# Editing a nanobody against the bacterial UPF0102 protein DRQ17_01990

The target was the UPF0102 protein DRQ17_01990: MVHAPYTGGHSDLSPKYRDIGEKTAVDFLLKKGYKILEKNFRFGKLEVDIIALKNDTIVFVEVKRREKSDFGSPEEFVDARKQRRVMKVAKFYMSRNGLFDTHHVRFDVISITGEEILHIEGAYREH

The starting nanobody, numbered sequentially along its chain, was: QVQLQESGGGLVQAGGSLRLSCAASGRTDDLGNIGWFRQAPGKEREFVAAVMLYLNSGYNADSVKGRFTISRDNAKNTVSLQMNSLKPEDTAVYYCAASFFNSDTEEDYDYWGQGTQVTVSS

Folding the sequences together gives this model.
């Protein structure tokens, strides 16, 4: 079952993080007072890097690692197609867990460039 | 530091029931998930069930689906595993474990109890 209820994921890189970018983002969010719900959550072929919680908001986070070359802003790497895919995962997650009546939804990007971390809260919205 | 203490293990006949409890103490604020693993003699430790603490949502391994129910008592800071319709193959040491996020993979769990023996006789 690819989309199993145990969506915490297969760790291919050991032990609990795929790479240093994931660990960095989780640690950063925890220090900012977020709680982590899911890592590498899958819905079919769709995946969200981190699903987090702060107050009454469920936050769907995409983590981007970049070299220091400036090919555009970090939020440009979550194009419209990826945004729609993340929103589809969010709808499923909120519905499965009965969260629509009690929680807001937010879509964030964490961009890691070298040792710098940029957290873009509300990087995009459902239309 | 987080400390986890299991209780409720024991000997039971096939078809019977047991209720395991896990009490969490210490710095529990950032824990996202408390679950149960089990290890039978000569086998690897395997996932049994977990509850997502922030969502109060339970989740079971396929092998115990329909027979085991995990729940959280917020007033007691305790997670319980109700085990019904027990079979001899459920015989194992049951470990309580805690993690920062939802997972069925033991490497994602940072804190572990000492284990409690469950023995199901035929």
């Amino acid at each position: 079952m690819v989309h199993a209820p145990y969506t915490g994921g297969h760790s291919d890189l050991s032990p609990k993080y795929r790479d240093i970018g994931e660990k960095t983002a989780v640690d950063f969010l925890l220090k900012k007072g977020y709680k982590i719900l899911e890592k590498n959550f899958r819905f079919g072929k769709l995946e969200v890097d981190i699903i987090a919680l702060k107050n009454d908001t469920i936050v769907f986070v995409e983590v981007k690692r970049r070299e220091k070359s400036d090919f555009g802003s970090p939020e440009e790497f979550v194009d419209a197609r990826k945004q729609r895919r993340v929103m589809k995962v969010a709808k499923f997650y909120m519905s499965r867990n009965g969260l629509f009546d009690t929680h807001h939804v937010r879509f964030d990007v964490i961009s890691i460039t070298g040792e710098e971390i940029l957290h873009i809260e509300g990087a995009y919205r459902e239309h | 530091q987080v400390q986890l203490q299991e209780s409720g293990g024991g000997l039971v006949q096939a078809g019977g029931s047991l209720r395991l409890s896990c009490a969490a103490s210490g710095r529990t604020d950032d824990l996202g998930n408390i679950g149960w693993f089990r290890q039978a003699p000569g086998k690897e430790r395997e996932f049994v069930a977990a509850v997502m603490l922030y969502l109060n949502s339970g989740y079971n391994a396929d092998s115990v689906k329909g027979r085991f129910t995990i729940s959280r008592d917020n007033a007691k800071n305790t997670v319980s595993l109700q085990m019904n319709s027990l079979k001899p193959e459920d015989t194992a040491v049951y470990y309580c474990a805690a993690s920062f996020f939802n997972s069925d993979t033991e490497e994602d769990y940072d804190y572990w109890g000492q284990g409690t023996q469950v023995t199901v006789s035929s």

All structures and binding outcomes described here were computational predictions, not measurements.

## Round 1: D to R at position 104, D to E at position 108

These two CDR3 edits were predicted to weaken binding, so the starting design remained the parent sequence. Neither aspartate had made a lasting contact with the target. In a different pose, E108 formed a salt bridge with target K39, but R104 lay near target R96, where repulsion may have outweighed that gain.

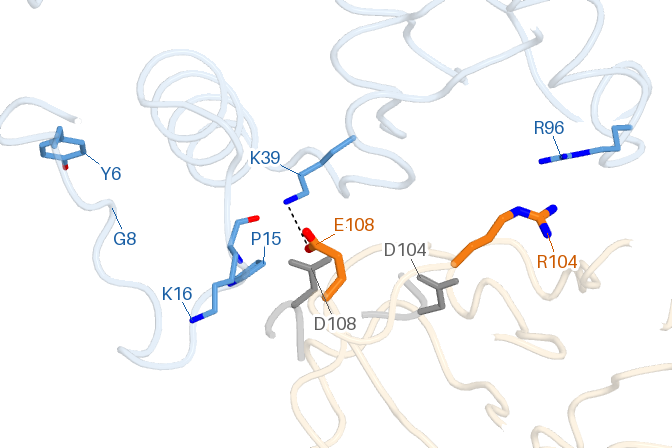
D to R at position 104 and D to E at position 108 near target K39 and R96, with old side chains gray, new ones orange and target residues blue. Here and below, any dashes link polar atoms that lie close in one sampled model; a bond that most other predictions lack is treated as absent in the text.

## Round 2: D to K at position 110

This charge reversal in CDR3 gave a better predicted binder, which became the parent sequence. D110 had formed a salt bridge with target K16, whereas K110 sat near the similarly charged target K23. As the pose shifted, binder M52 and E107 also lost their packing against target L37 and P15, respectively. These contacts did not explain the improvement.

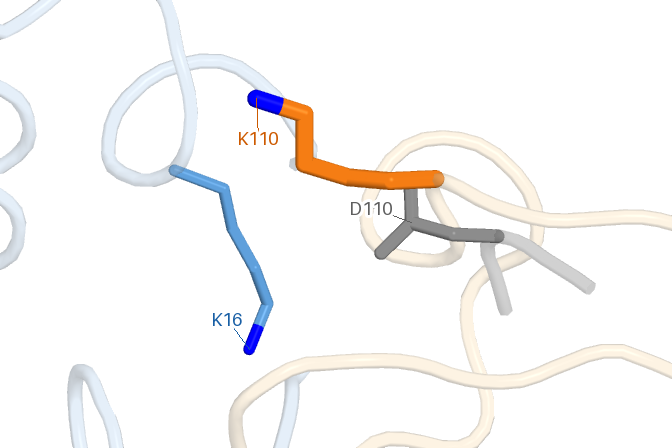
D to K at position 110, shown with target K16.

## Round 3: S to L at position 57, Y to A at position 59, D to S at position 104, E to I at position 107

Together, these edits were predicted to weaken binding greatly and were discarded. None of the four original residues had consistently touched the target, and afterwards only L57 in CDR2 did, against target N97. The binder adopted a different pose, but the local contacts offered no clear reason for the loss.

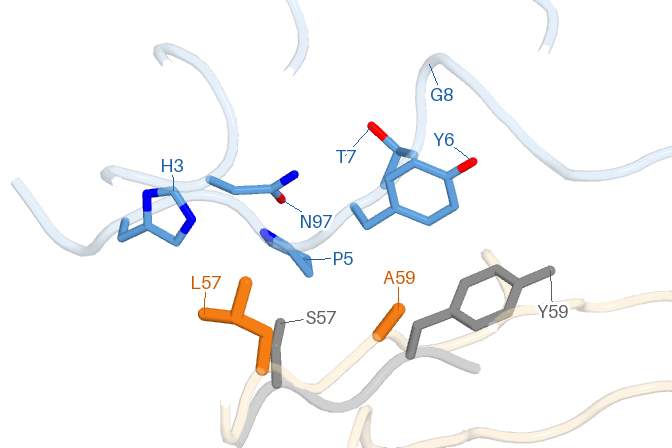
S to L at position 57 and Y to A at position 59, with target P5, Y6 and N97.

## Round 4: M to R at position 52, Y to E at position 54

Placing two charges in CDR2 made a far poorer predicted binder, and the parent sequence stood. M52 had only grazed target L37, E38 and Y93, while R52 gained a salt bridge to E38 and a hydrogen bond to target N97. Y54 had lain against target L37, L53 and H103, hydrogen bonding to the last, whereas E54 met target K35 and L53. Confining a charge beside the nonpolar L37 may have cost more than the new bonds returned.

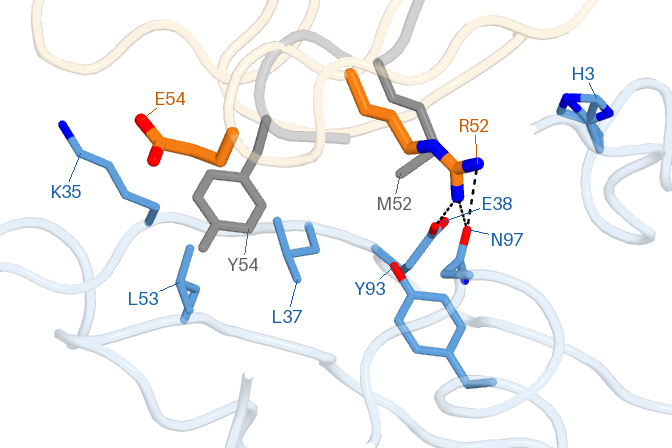
M to R at position 52 and Y to E at position 54, with target K35, L37, E38 and N97.

## Round 5: F to I at position 100, F to W at position 101

This CDR3 pair was predicted to strengthen binding and was carried forward. I100 kept the phenylalanine's contact with target L30 and added target I36. W101 still covered target I36, E38 and K39, and its larger ring also reached K16 and Y17. Fuller packing plausibly explained the gain, although neither edit was tested alone. Binder Y54 meanwhile exchanged target H103 for K35.

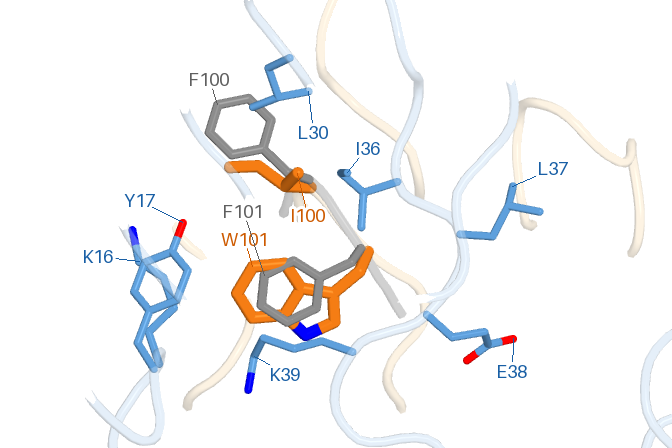
F to I at position 100 and F to W at position 101, with target Y17, L30 and I36.

## Round 6: Y to E at position 54, I to L at position 100

The double edit yielded a poorer predicted binder and was not kept. E54 retained the tyrosine's contacts with target K35 and L53 but lost L37, against which binder M52 now settled. L100 only brushed target L30 and I36, where isoleucine had packed. Either loss could have been responsible.

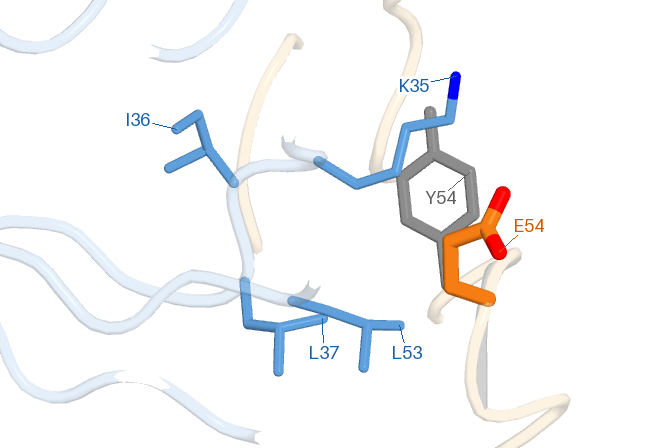
Y to E at position 54, with target K35, L37 and L53.

## Round 7: Y to E at position 54, L to I at position 55, I to L at position 100, N to A at position 102

Predicted binding weakened with these four edits, leaving the parent sequence unchanged. E54 again lost target L37 and L100 lost its close packing, while I55 preserved contacts with target L37, N97 and L99. A102 kept the backbone hydrogen bond to L37, which needs no side chain, but gave up hydrogen bonding and packing with target E38. A new hydrogen bond from binder S57 to N97 apparently did not compensate.

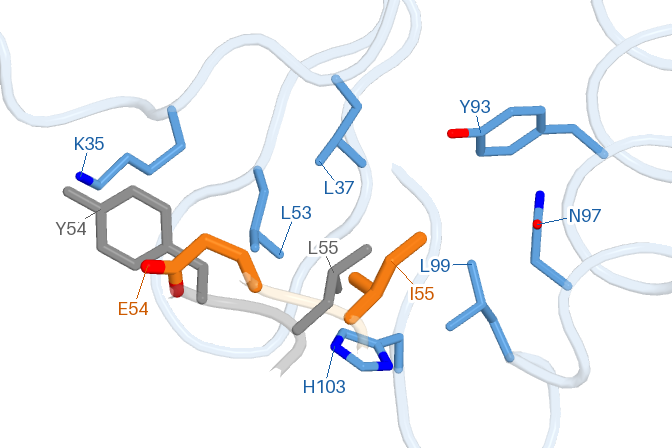
Y to E at position 54 and L to I at position 55, with target L37, L53 and L99.

## Round 8: I to L at position 100

Alone, this edit was predicted to weaken binding, so isoleucine stayed. Leucine made only glancing contact with target L30 and I36. The two side chains are equal in size, but isoleucine branches closer to the backbone, which suggested that this hydrophobic patch was sensitive to shape.

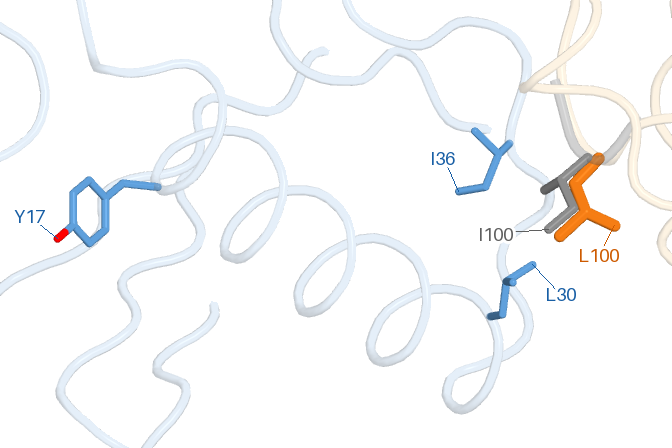
I to L at position 100, with target L30 and I36.

## Round 9: Y to E at position 54

Glutamate by itself left predicted binding about the same and was not adopted. It kept contact with target K35 and L53, and binder M52 took up the packing on target L37 that tyrosine had supplied. The losses in rounds 4 and 6 therefore probably owed more to binder R52 and L100, respectively.

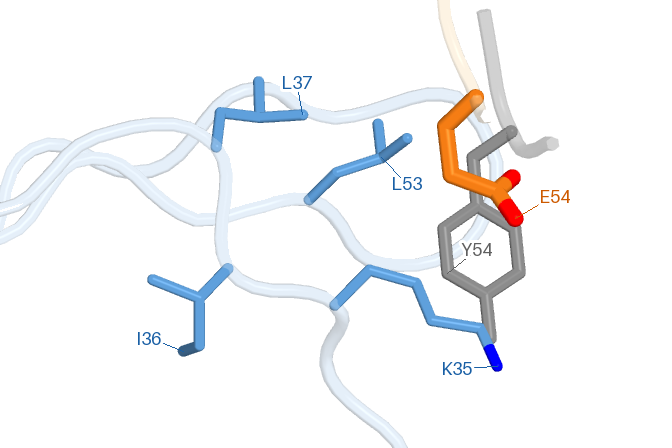
Y to E at position 54 beside target K35, L37 and L53.

## Round 10: M to L at position 52, Y to E at position 54, N to R at position 102, K to L at position 110

The combination was a better predicted binder, and all four edits entered the parent sequence. L52 rested against target L37, which methionine had only skimmed, and E54 met target K35 and L53 as before. K110 had by now no stable partner, whereas L110 packed against target S14 and P15.

R102 preserved the backbone hydrogen bond to target L37 and the packing on E38, but lost the hydrogen bond to E38 and approached the positive target R96. The two leucines offered the likeliest source of the gain, though no variant isolated them.

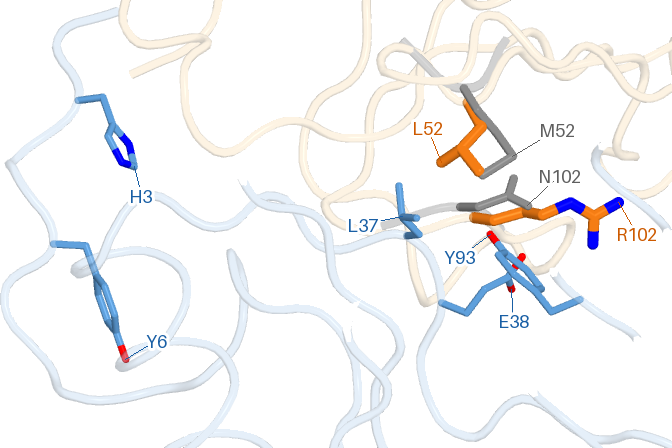
M to L at position 52 and N to R at position 102, with target L37, E38 and Y93.

## Round 11: L to M at position 55, W to F at position 101, R to N at position 102, L to T at position 110

These edits were predicted to weaken binding sharply, and none was retained. M55 held target L99 but lost L37, F101 no longer reached target Y17 or E38, and T110 scarcely met target S14 and P15. N102 recovered its hydrogen bond to E38, but thinner packing at three sites seemed to matter more.

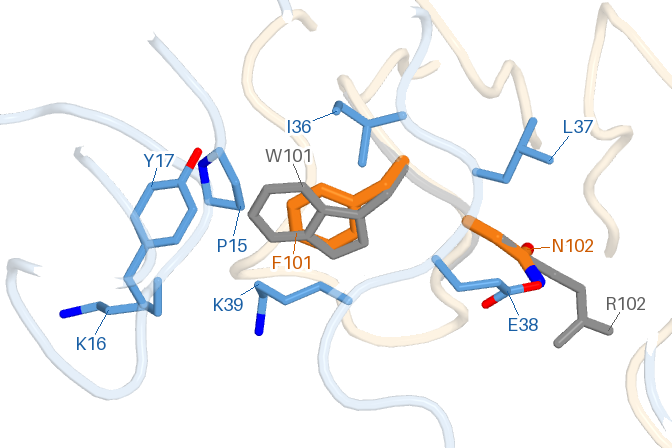
W to F at position 101 and R to N at position 102, with target Y17, I36 and E38.

## Round 12: W to G at position 101

Removing this side chain produced a far poorer predicted binder, so tryptophan stayed. Its ring had spanned target P15 and Y17 in a loop and I36, E38 and K39 in a strand, while glycine made only faint contact with I36 and L37. A new salt bridge between binder D108 and target K39 did not rescue the design, marking W101 as a likely anchor.

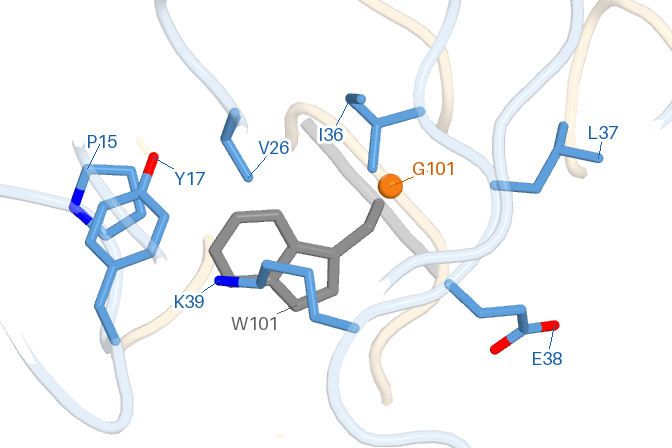
W to G at position 101, with target P15, Y17, I36 and K39.

## Round 13: D to S at position 29

Predicted binding was essentially unchanged by this CDR1 edit, and the parent sequence was retained. Both residues made the same backbone hydrogen bond to target K35, which probably explained why the side chain mattered little.

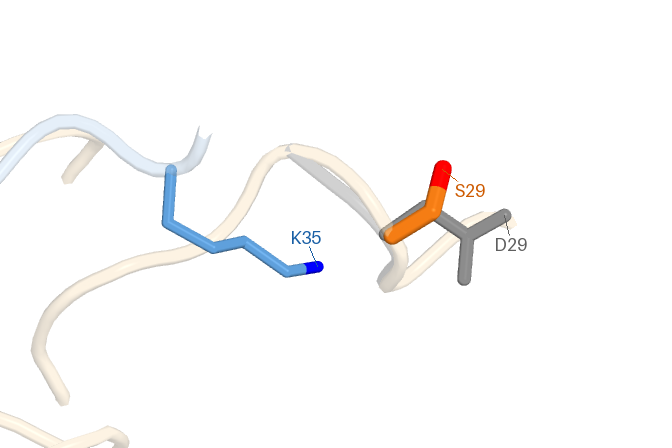
D to S at position 29 beside target K35.

## Round 14: L to N at position 55, L to F at position 110

This variant was a much poorer predicted binder and was set aside. In the parent sequence, L55 had contacted target L37 and L99, and L110 target S14 and P15. The variant could not be placed reliably, so its contacts were unknown. Polar asparagine may have suited the target leucines badly, or phenylalanine may have crowded the loop.

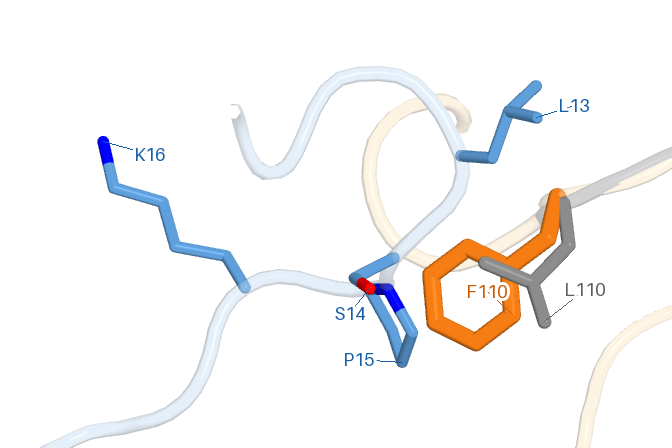
L to F at position 110, overlaid on the parent sequence's pose near target S14 and P15.

## Round 15: D to N at position 29, L to P at position 52, L to H at position 55, R to K at position 102

A large loss of predicted binding followed these edits, which were dropped. No dependable pose emerged. Binder L52, L55 and R102 had all engaged target L37, so much of one site changed at once. Proline might have distorted CDR2, and histidine might have been too polar.

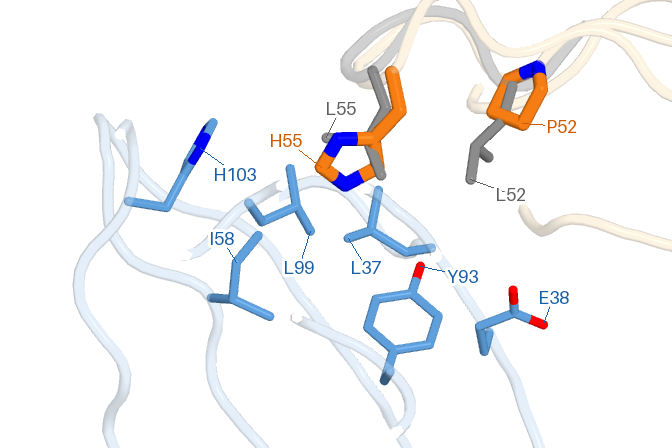
L to P at position 52 and L to H at position 55, overlaid on the parent sequence's pose near target L37 and L99.

## Round 16: E to A at position 54

Alanine made little difference to predicted binding, and glutamate remained. The shorter side chain kept target K35 but lost L53, while binder E107 gained contact with target K16. As in round 9, position 54 appeared tolerant.

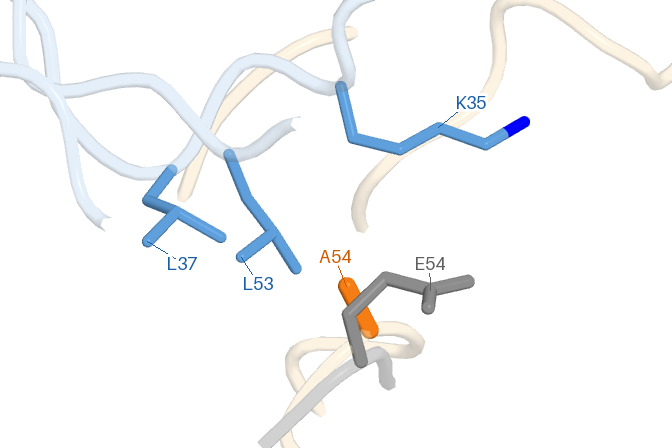
E to A at position 54, with target K35 and L53.

## Round 17: E to I at position 54, I to M at position 100, W to L at position 101, L to V at position 110

This set was predicted to weaken binding severely and was rejected. In a different pose, I54 left target K35 and lay against L37, L53 and H103. M100 traded its side-chain packing for a backbone hydrogen bond with target I36, L101 kept only I36, and V110 lost target S14 and P15. Hydrophobic character alone seemed unable to replace the fit of the earlier CDR3 side chains.

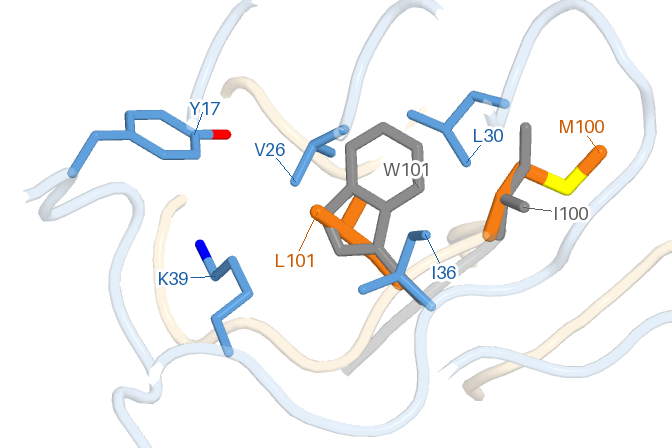
I to M at position 100 and W to L at position 101 near target L30 and I36, with the old binder overlaid on the new pose.

## Round 18: L to F at position 55

Phenylalanine made a poorer predicted binder, so leucine was kept. Both contacted target L37 and L99, but with phenylalanine the neighboring binder E54 lost target K35. The bulkier ring may have fitted less well and nudged CDR2.

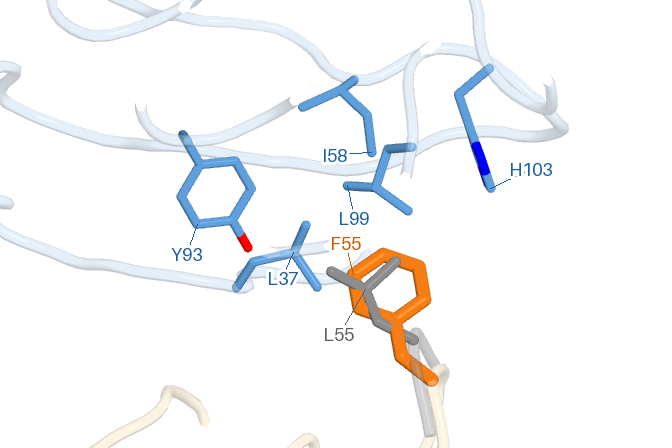
L to F at position 55, with target L37 and L99.

## The final design and the target's preferences

The best design came from round 10 and was a far better predicted binder than the start, with a confidently modelled interface: QVQLQESGGGLVQAGGSLRLSCAASGRTDDLGNIGWFRQAPGKEREFVAAVLLELNSGYNADSVKGRFTISRDNAKNTVSLQMNSLKPEDTAVYYCAASIWRSDTEEDYLYWGQGTQVTVSS

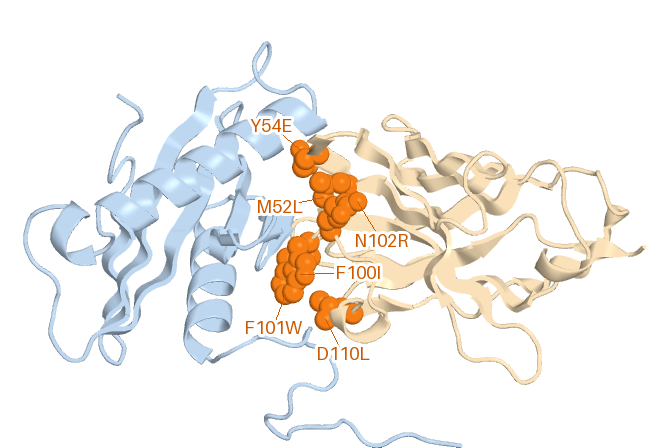
The final complex, with the target pale blue, the binder pale orange and side chains that differ from the start as orange spheres.

The predictions favored close, largely hydrophobic packing around the target strand from K35 to K39. In the binder, single edits supported a broad tryptophan ring at 101 bridging that strand and the loop at target P15 and Y17, isoleucine at 100 against target L30 and I36, and leucine at 55 against target L37 and L99. Leucines at binder positions 52 and 110 were favored only as part of a combination. Position 102 supplied a backbone hydrogen bond to target L37, with no clear case for arginine itself, while positions 29 and 54 tolerated the single edits tried.

The predictions disfavored shrinking binder W101, moving the branch of I100 or enlarging L55 to phenylalanine. Less directly, they argued against arginine at 52 and polar residues at 55. New salt bridges appeared only in poorer predicted binders, suggesting that well-fitted packing deserved priority over added charge pairs.